# Tuning a minibinder against a lithostathine-like protein

The starting design is a helical minibinder of 79 residues that rests mainly through its third and fourth helices on a lithostathine-like protein from shrews (Soricidae).

Target: MLMLPSKALPGMCWSLLPCLMTLSQVQGEQLLDTTPLTGRICPNGFMVYASHCYSFYTTPSTWMQASMDCQKWPSGQLVSILSESEASFVASLIRSNVNIYYYVWIGLYDPTEGSQPNGIGWEWSTNDMLKYRAWEVIPPSLPDPGFCGIVTESSGFRKWKDYNCDLKLPYVCKFKY

Starting binder: QSPALRKLEGMSEKQLKKAFKKLLLYLKKNGDAADDAVDAQLALVDGAEDDDDAANADVARRAQAFIGFYIRSQERSQQ

Every structure and binding outcome here comes from prediction, not measurement.

The binder's Leu24, Ala37, Gln41 and Phe66 gather around target Met68, while its Phe69 lies against target Trp63 and Met64. Farther along helix 4, binder Arg72 and Arg76 reach target Glu113. Each round mutates the current lead, the best binder so far.

## Round 1

Leucine goes in place of Asp32, which hydrogen-bonds through its backbone to target Gln65, and lysine in place of Ser77, which has no lasting contact. Predicted binding gets much better, and both mutations enter the lead.

The binder adopts a different pose. Leu32 keeps the backbone bond and Lys77 grazes target Asp166, but neither mutation can be credited alone.

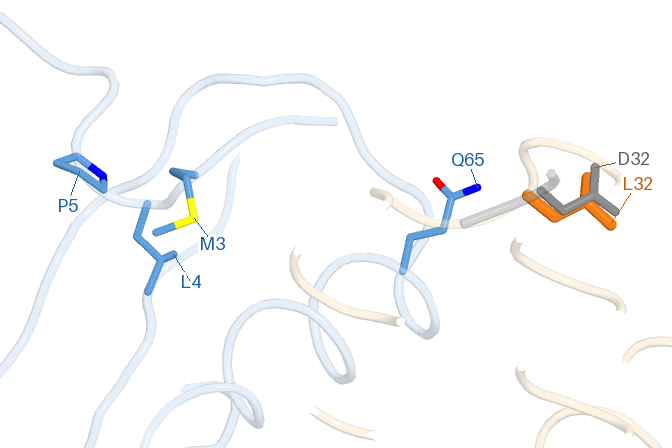
Leucine in place of Asp32 near target Gln65, with the old side chain gray, the new one orange and target residues blue. Each close-up shows one of several predicted models, with close polar atoms joined by dashes; a bond that most other predictions lack is treated as absent in the text.

## Round 2

Histidine goes in place of Phe66, which lies against target Met64, Ser67, Met68 and Gln71. With this mutation, engagement will likely be impaired, so the lead stands.

His66 keeps target Met68 and hydrogen-bonds to Gln71 but loses the other packing. A larger, nonpolar ring probably covers this methionine-rich surface better.

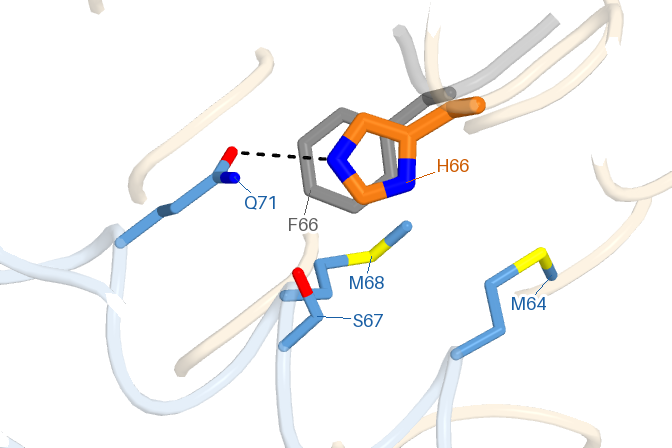
Histidine in place of Phe66, with target Met64, Ser67, Met68 and Gln71.

## Round 3

On helix 3, arginine goes in place of Leu44, which has no stable target partner. Binding-wise, the variant is predicted to improve, and it becomes the current lead.

Arg44 hydrogen-bonds to the backbone of target Gln71, while binder Gln41 switches from that backbone to the side chain. Arginine's reach and polar tip plausibly supply what leucine cannot.

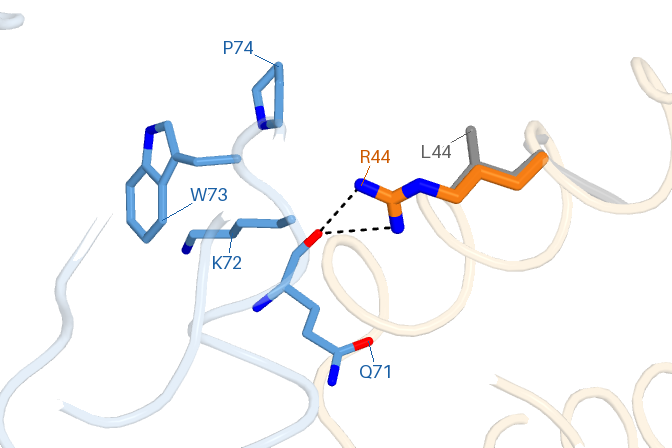
Arginine in place of Leu44 near target Gln71 and Trp73, with the old binder overlaid on the new pose.

## Round 4

Methionine goes in place of Arg76, which pairs with target Glu113 and rests on Phe147, and tryptophan in place of Lys77, which grazes target Asp166. Computed binding gets much worse, and the lead stays.

No reliable pose emerges. Losing the salt bridge may matter, as may tryptophan's bulk.

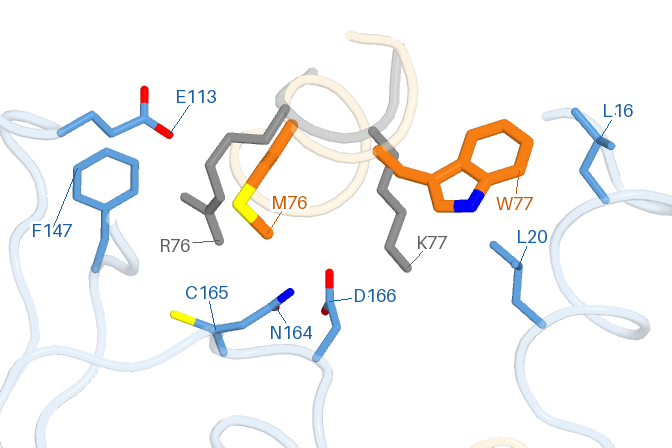
Methionine in place of Arg76 and tryptophan in place of Lys77, overlaid on the earlier pose near target Glu113, Phe147 and Asp166.

## Round 5

Serine goes in place of Leu32, backbone-bonded to target Gln65, and methionine in place of Arg72, which lies against target Pro111 and Glu113 and bonds to the proline's backbone. If the binder takes on both, engagement will likely be severely impaired, so neither is kept.

The binder's placement becomes uncertain. Methionine cannot donate arginine's hydrogen bond, though serine may share the blame.

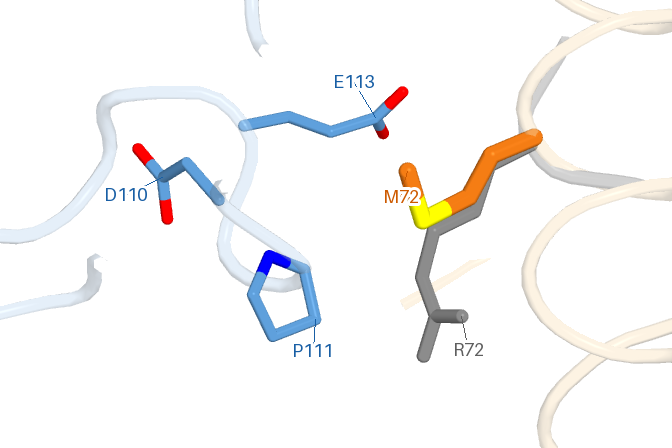
Methionine in place of Arg72, overlaid on the earlier pose near target Pro111 and Glu113.

## Round 6

Threonine goes in place of Phe69, which contacts target Trp63, Met64, Cys148 and Cys165, and arginine in place of Ser73, which hydrogen-bonds to target Asp166. Binding-wise, the variant is modelled as greatly impaired and is set aside.

It has no dependable pose. Threonine seems too small for this hydrophobic patch, but this round cannot separate the mutations.

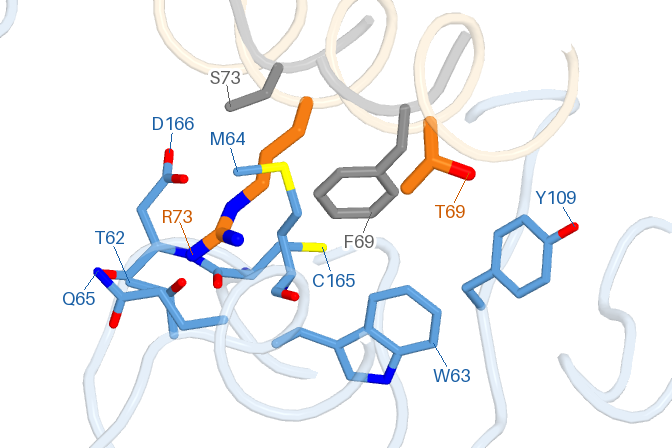
Threonine in place of Phe69 and arginine in place of Ser73, overlaid on the earlier pose near target Trp63, Met64 and Asp166.

## Round 7

Isoleucine goes in place of Arg72, the partner of target Pro111 and Glu113. Predicted binding gets far worse, so arginine stays.

The binder cannot be placed with confidence. Like methionine, isoleucine lacks the charge and hydrogen-bond donors that probably suit this target loop.

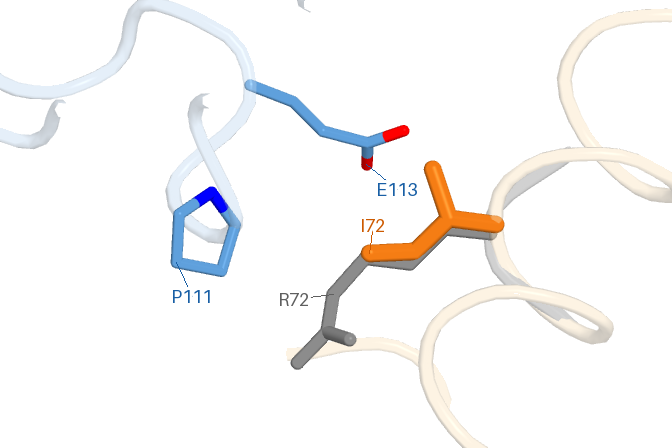
Isoleucine in place of Arg72, overlaid on the earlier pose near target Pro111 and Glu113.

## Round 8

Methionine goes in place of Ala37, where helix 3 meets target Met68 and Asp69. Engagement is expected to suffer badly, and the lead keeps alanine.

No trustworthy pose results. A long side chain presumably has no room here.

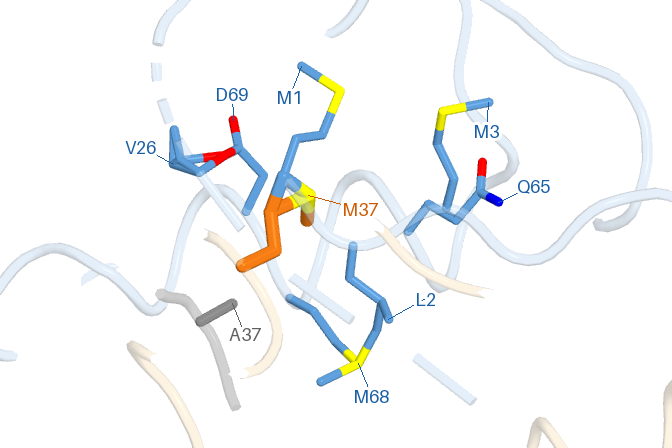
Methionine in place of Ala37, with target Gln65, Met68 and Asp69.

## Round 9

Glutamate goes in place of Ala34, a loop residue brushing target Asp69, and aspartate in place of Arg44, which bonds to target Gln71's backbone. In predicted binding, the variant is heavily impaired, and the lead holds.

Neither new residue holds a contact. The pose shifts, binder Arg62 and Phe66 lose target Gln71, and Phe66 also leaves target Ser67. Repulsion from target Asp69 and the missing arginine could both contribute.

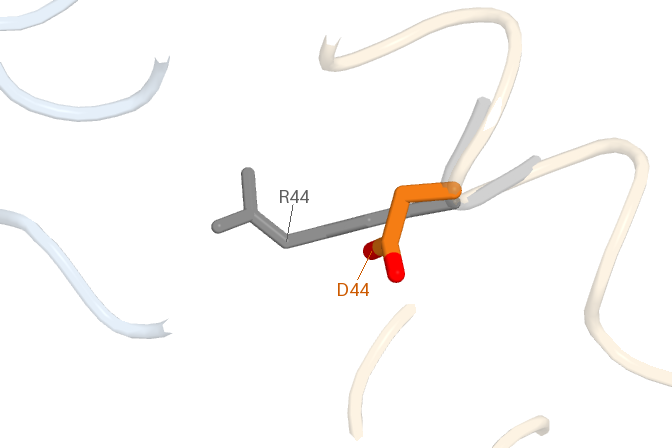
Aspartate in place of Arg44, with the old binder overlaid on the new pose.

## Round 10

Isoleucine goes in place of Leu32, backbone-bonded to target Gln65, and leucine in place of Arg62, which hydrogen-bonds to target Gln71. When it comes to this pair, computed binding gets much worse, and both are dropped.

Ile32 retains the backbone bond, while Leu62 only skims target Gln71. The lost hydrogen bond is a plausible cause, though it is not tested alone.

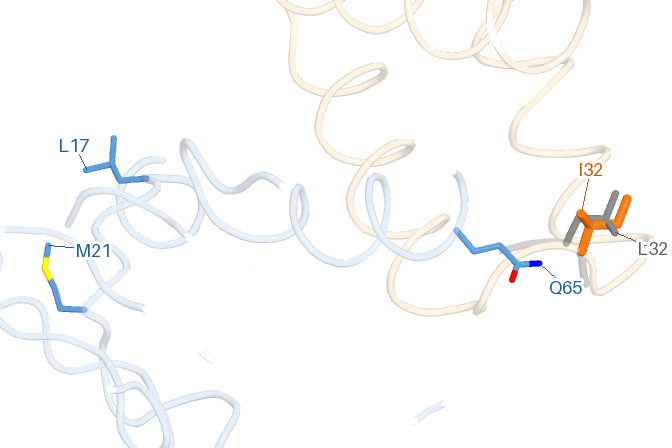
Isoleucine in place of Leu32, with target Leu17, Met21 and Gln65.

## Round 11

On helix 2, histidine goes in place of Lys22, which has no regular target contact. Engagement will likely be preserved, and the lead is unchanged.

The pose shifts, but His22 also finds no steady partner, which may explain the tolerance.

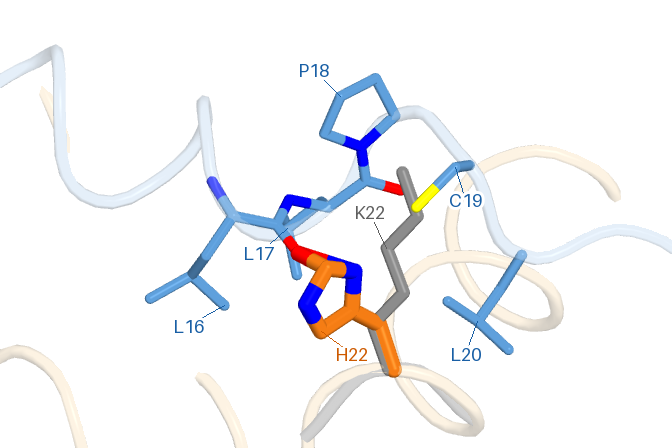
Histidine in place of Lys22 near target Leu16 to Leu20, with the old binder overlaid on the new pose.

## Round 12

Isoleucine goes in place of Leu23, which lacks a steady partner, and glutamine in place of Arg44, which bonds to target Gln71's backbone. Binding-wise, the variant is predicted to be far poorer, so the lead remains.

Ile23 stays unengaged. Gln44 bonds to the backbones of target Gln71 and Lys72, and binder Gln41 gains packing on Gln71, but binder Phe66 loses target Ser67 and Gln71. These contacts do not readily explain so large a drop; arginine's charge may matter.

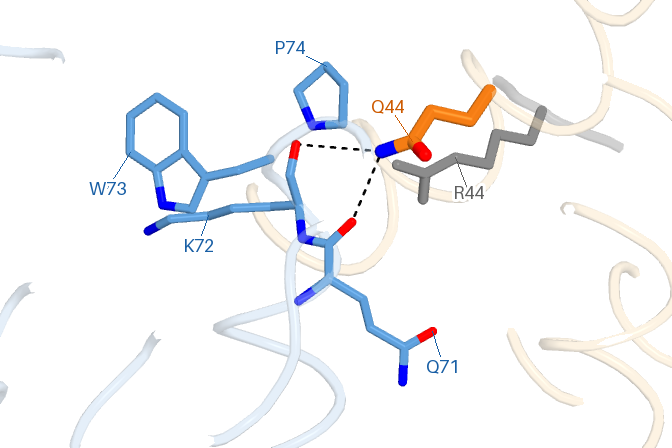
Glutamine in place of Arg44, with target Gln71 to Pro74.

## Round 13

Valine goes in place of Arg76, which meets target Glu113 and Phe147. Modelled binding gets much worse, and arginine is retained.

The pose is unreliable. Short, uncharged valine cannot form the salt bridge, a loss that could also explain round 4.

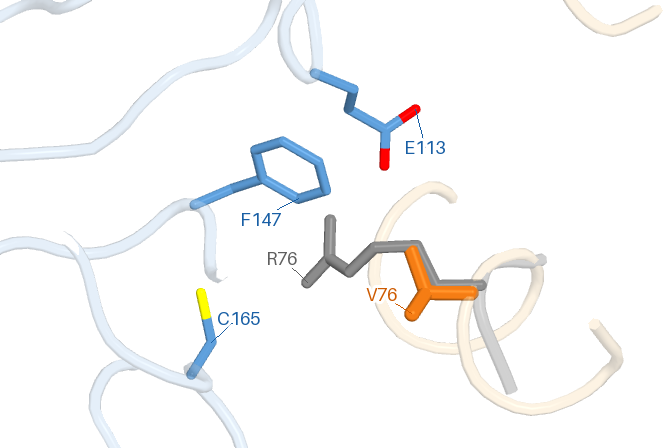
Valine in place of Arg76, overlaid on the earlier pose near target Glu113 and Phe147.

## Round 14

Glutamate goes in place of Tyr26, which has no persistent contact, and arginine in place of Lys77, which grazes target Asp166. If the binder takes on both, engagement will likely be preserved; the lead stays.

Glu26 finds no partner, Arg77 still grazes target Asp166, and binder Phe69 picks up target Tyr109. Both mutated sites appear peripheral.

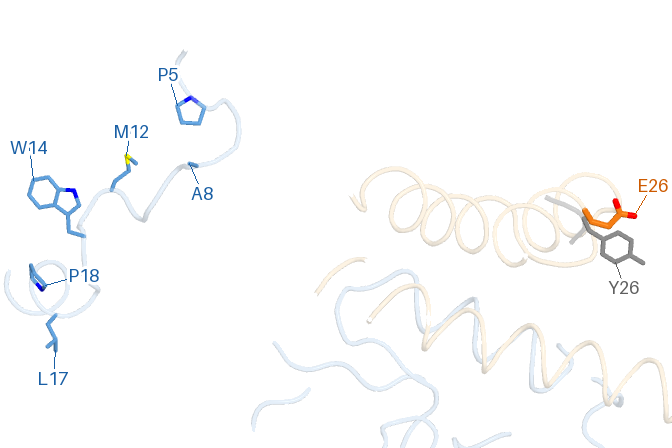
Glutamate in place of Tyr26, with target Met12, Trp14 and Leu17.

## Round 15

Phenylalanine goes in place of the unengaged Leu23, and lysine in place of Ala34, which brushes target Asp69. Binding-wise, the variant is predicted to improve, and both mutations join the lead.

Phe23 lightly touches target Met64. Lys34 lies against target Asp69, forms a salt bridge with it and hydrogen-bonds to target Tyr171. That charge pairing offers a reasonable explanation, although neither mutation is isolated.

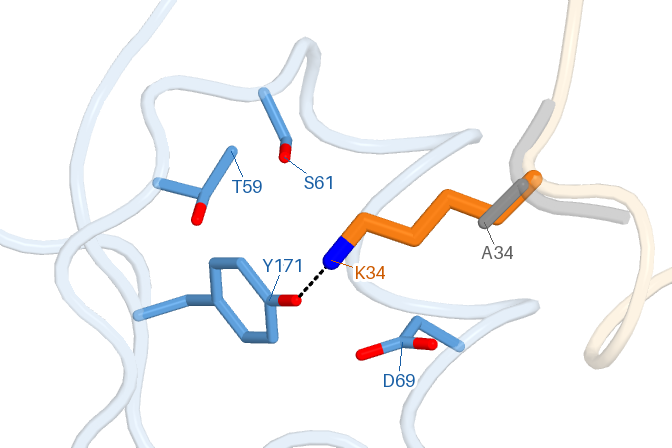
Lysine in place of Ala34, with target Asp69 and Tyr171.

## Round 16

Histidine goes in place of Leu32, backbone-bonded to target Gln65. Predicted binding stays about where it was, and leucine is kept.

His32 makes the same bond, which probably depends little on the side chain.

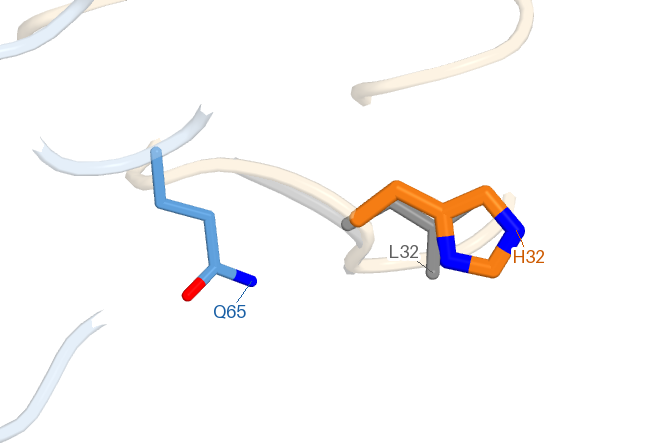
Histidine in place of Leu32, with target Gln65.

## Round 17

Proline goes in place of Phe66, which covers target Met64, Ser67, Met68 and Gln71. Engagement will likely be sharply impaired, so the lead stands.

No convincing pose appears. Like histidine, proline gives up the large nonpolar ring, and it probably distorts helix 4 as well.

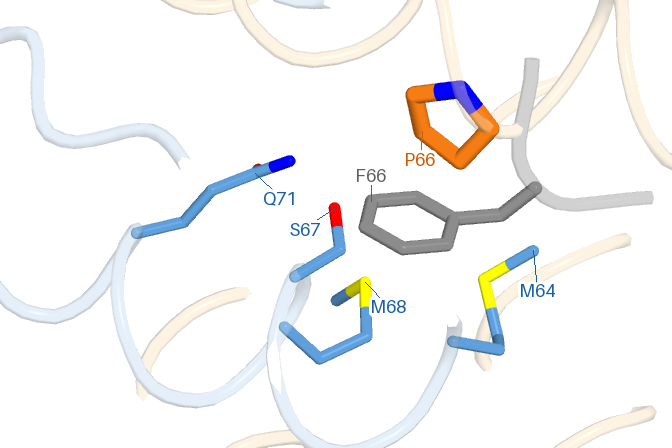
Proline in place of Phe66, with target Met64, Ser67, Met68 and Gln71.

## Round 18

Arginine goes in place of Ser73, which hydrogen-bonds to target Asp166. In computed binding, the variant is essentially unchanged, and serine stays.

Arg73 forms a salt bridge with target Asp166 and rests on Cys165, apparently an even trade. This points to the loss of Phe69 as the problem in round 6, although the lead has changed since.

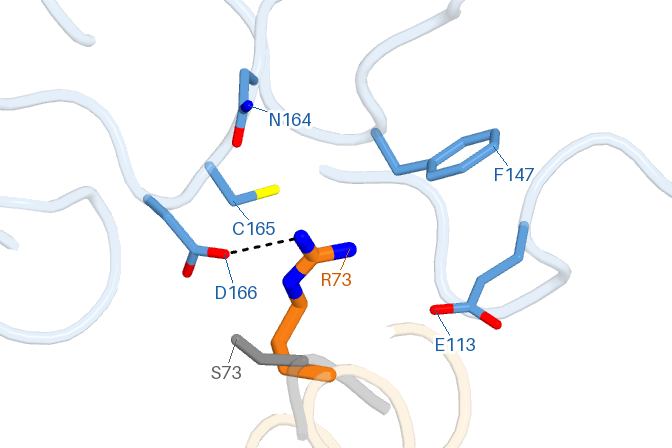
Arginine in place of Ser73, with target Cys165 and Asp166.

## What the target wants

The best design carries phenylalanine in place of Leu23, leucine in place of Asp32, lysine in place of Ala34, arginine in place of Leu44 and lysine in place of Ser77. It is confidently placed and predicted to bind far better than the start.

Final binder: QSPALRKLEGMSEKQLKKAFKKFLLYLKKNGLAKDDAVDAQLARVDGAEDDDDAANADVARRAQAFIGFYIRSQERKQQ

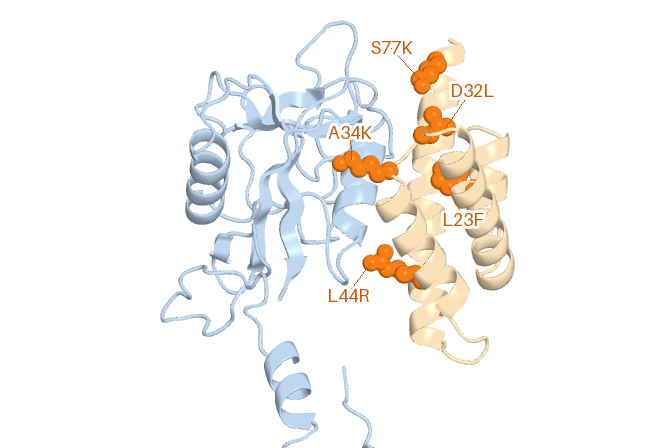
The final complex, with the target pale blue, the binder pale orange and side chains that differ from the start as orange spheres.

The predictions favor large nonpolar rings at binder positions 66 and 69, covering the patch around target Trp63, Met64 and Met68, and a small side chain at position 37. Around this core they favor long, positively charged binder residues: Arg72 and Arg76 by target Glu113, Arg44 and probably Arg62 by target Gln71, and probably Lys34 by target Asp69.

Binder positions 22, 26, 32, 73 and 77 tolerate at least some change. The predictions argue against bulk at 37, histidine or proline at 66, and uncharged or acidic replacements for the interface arginines.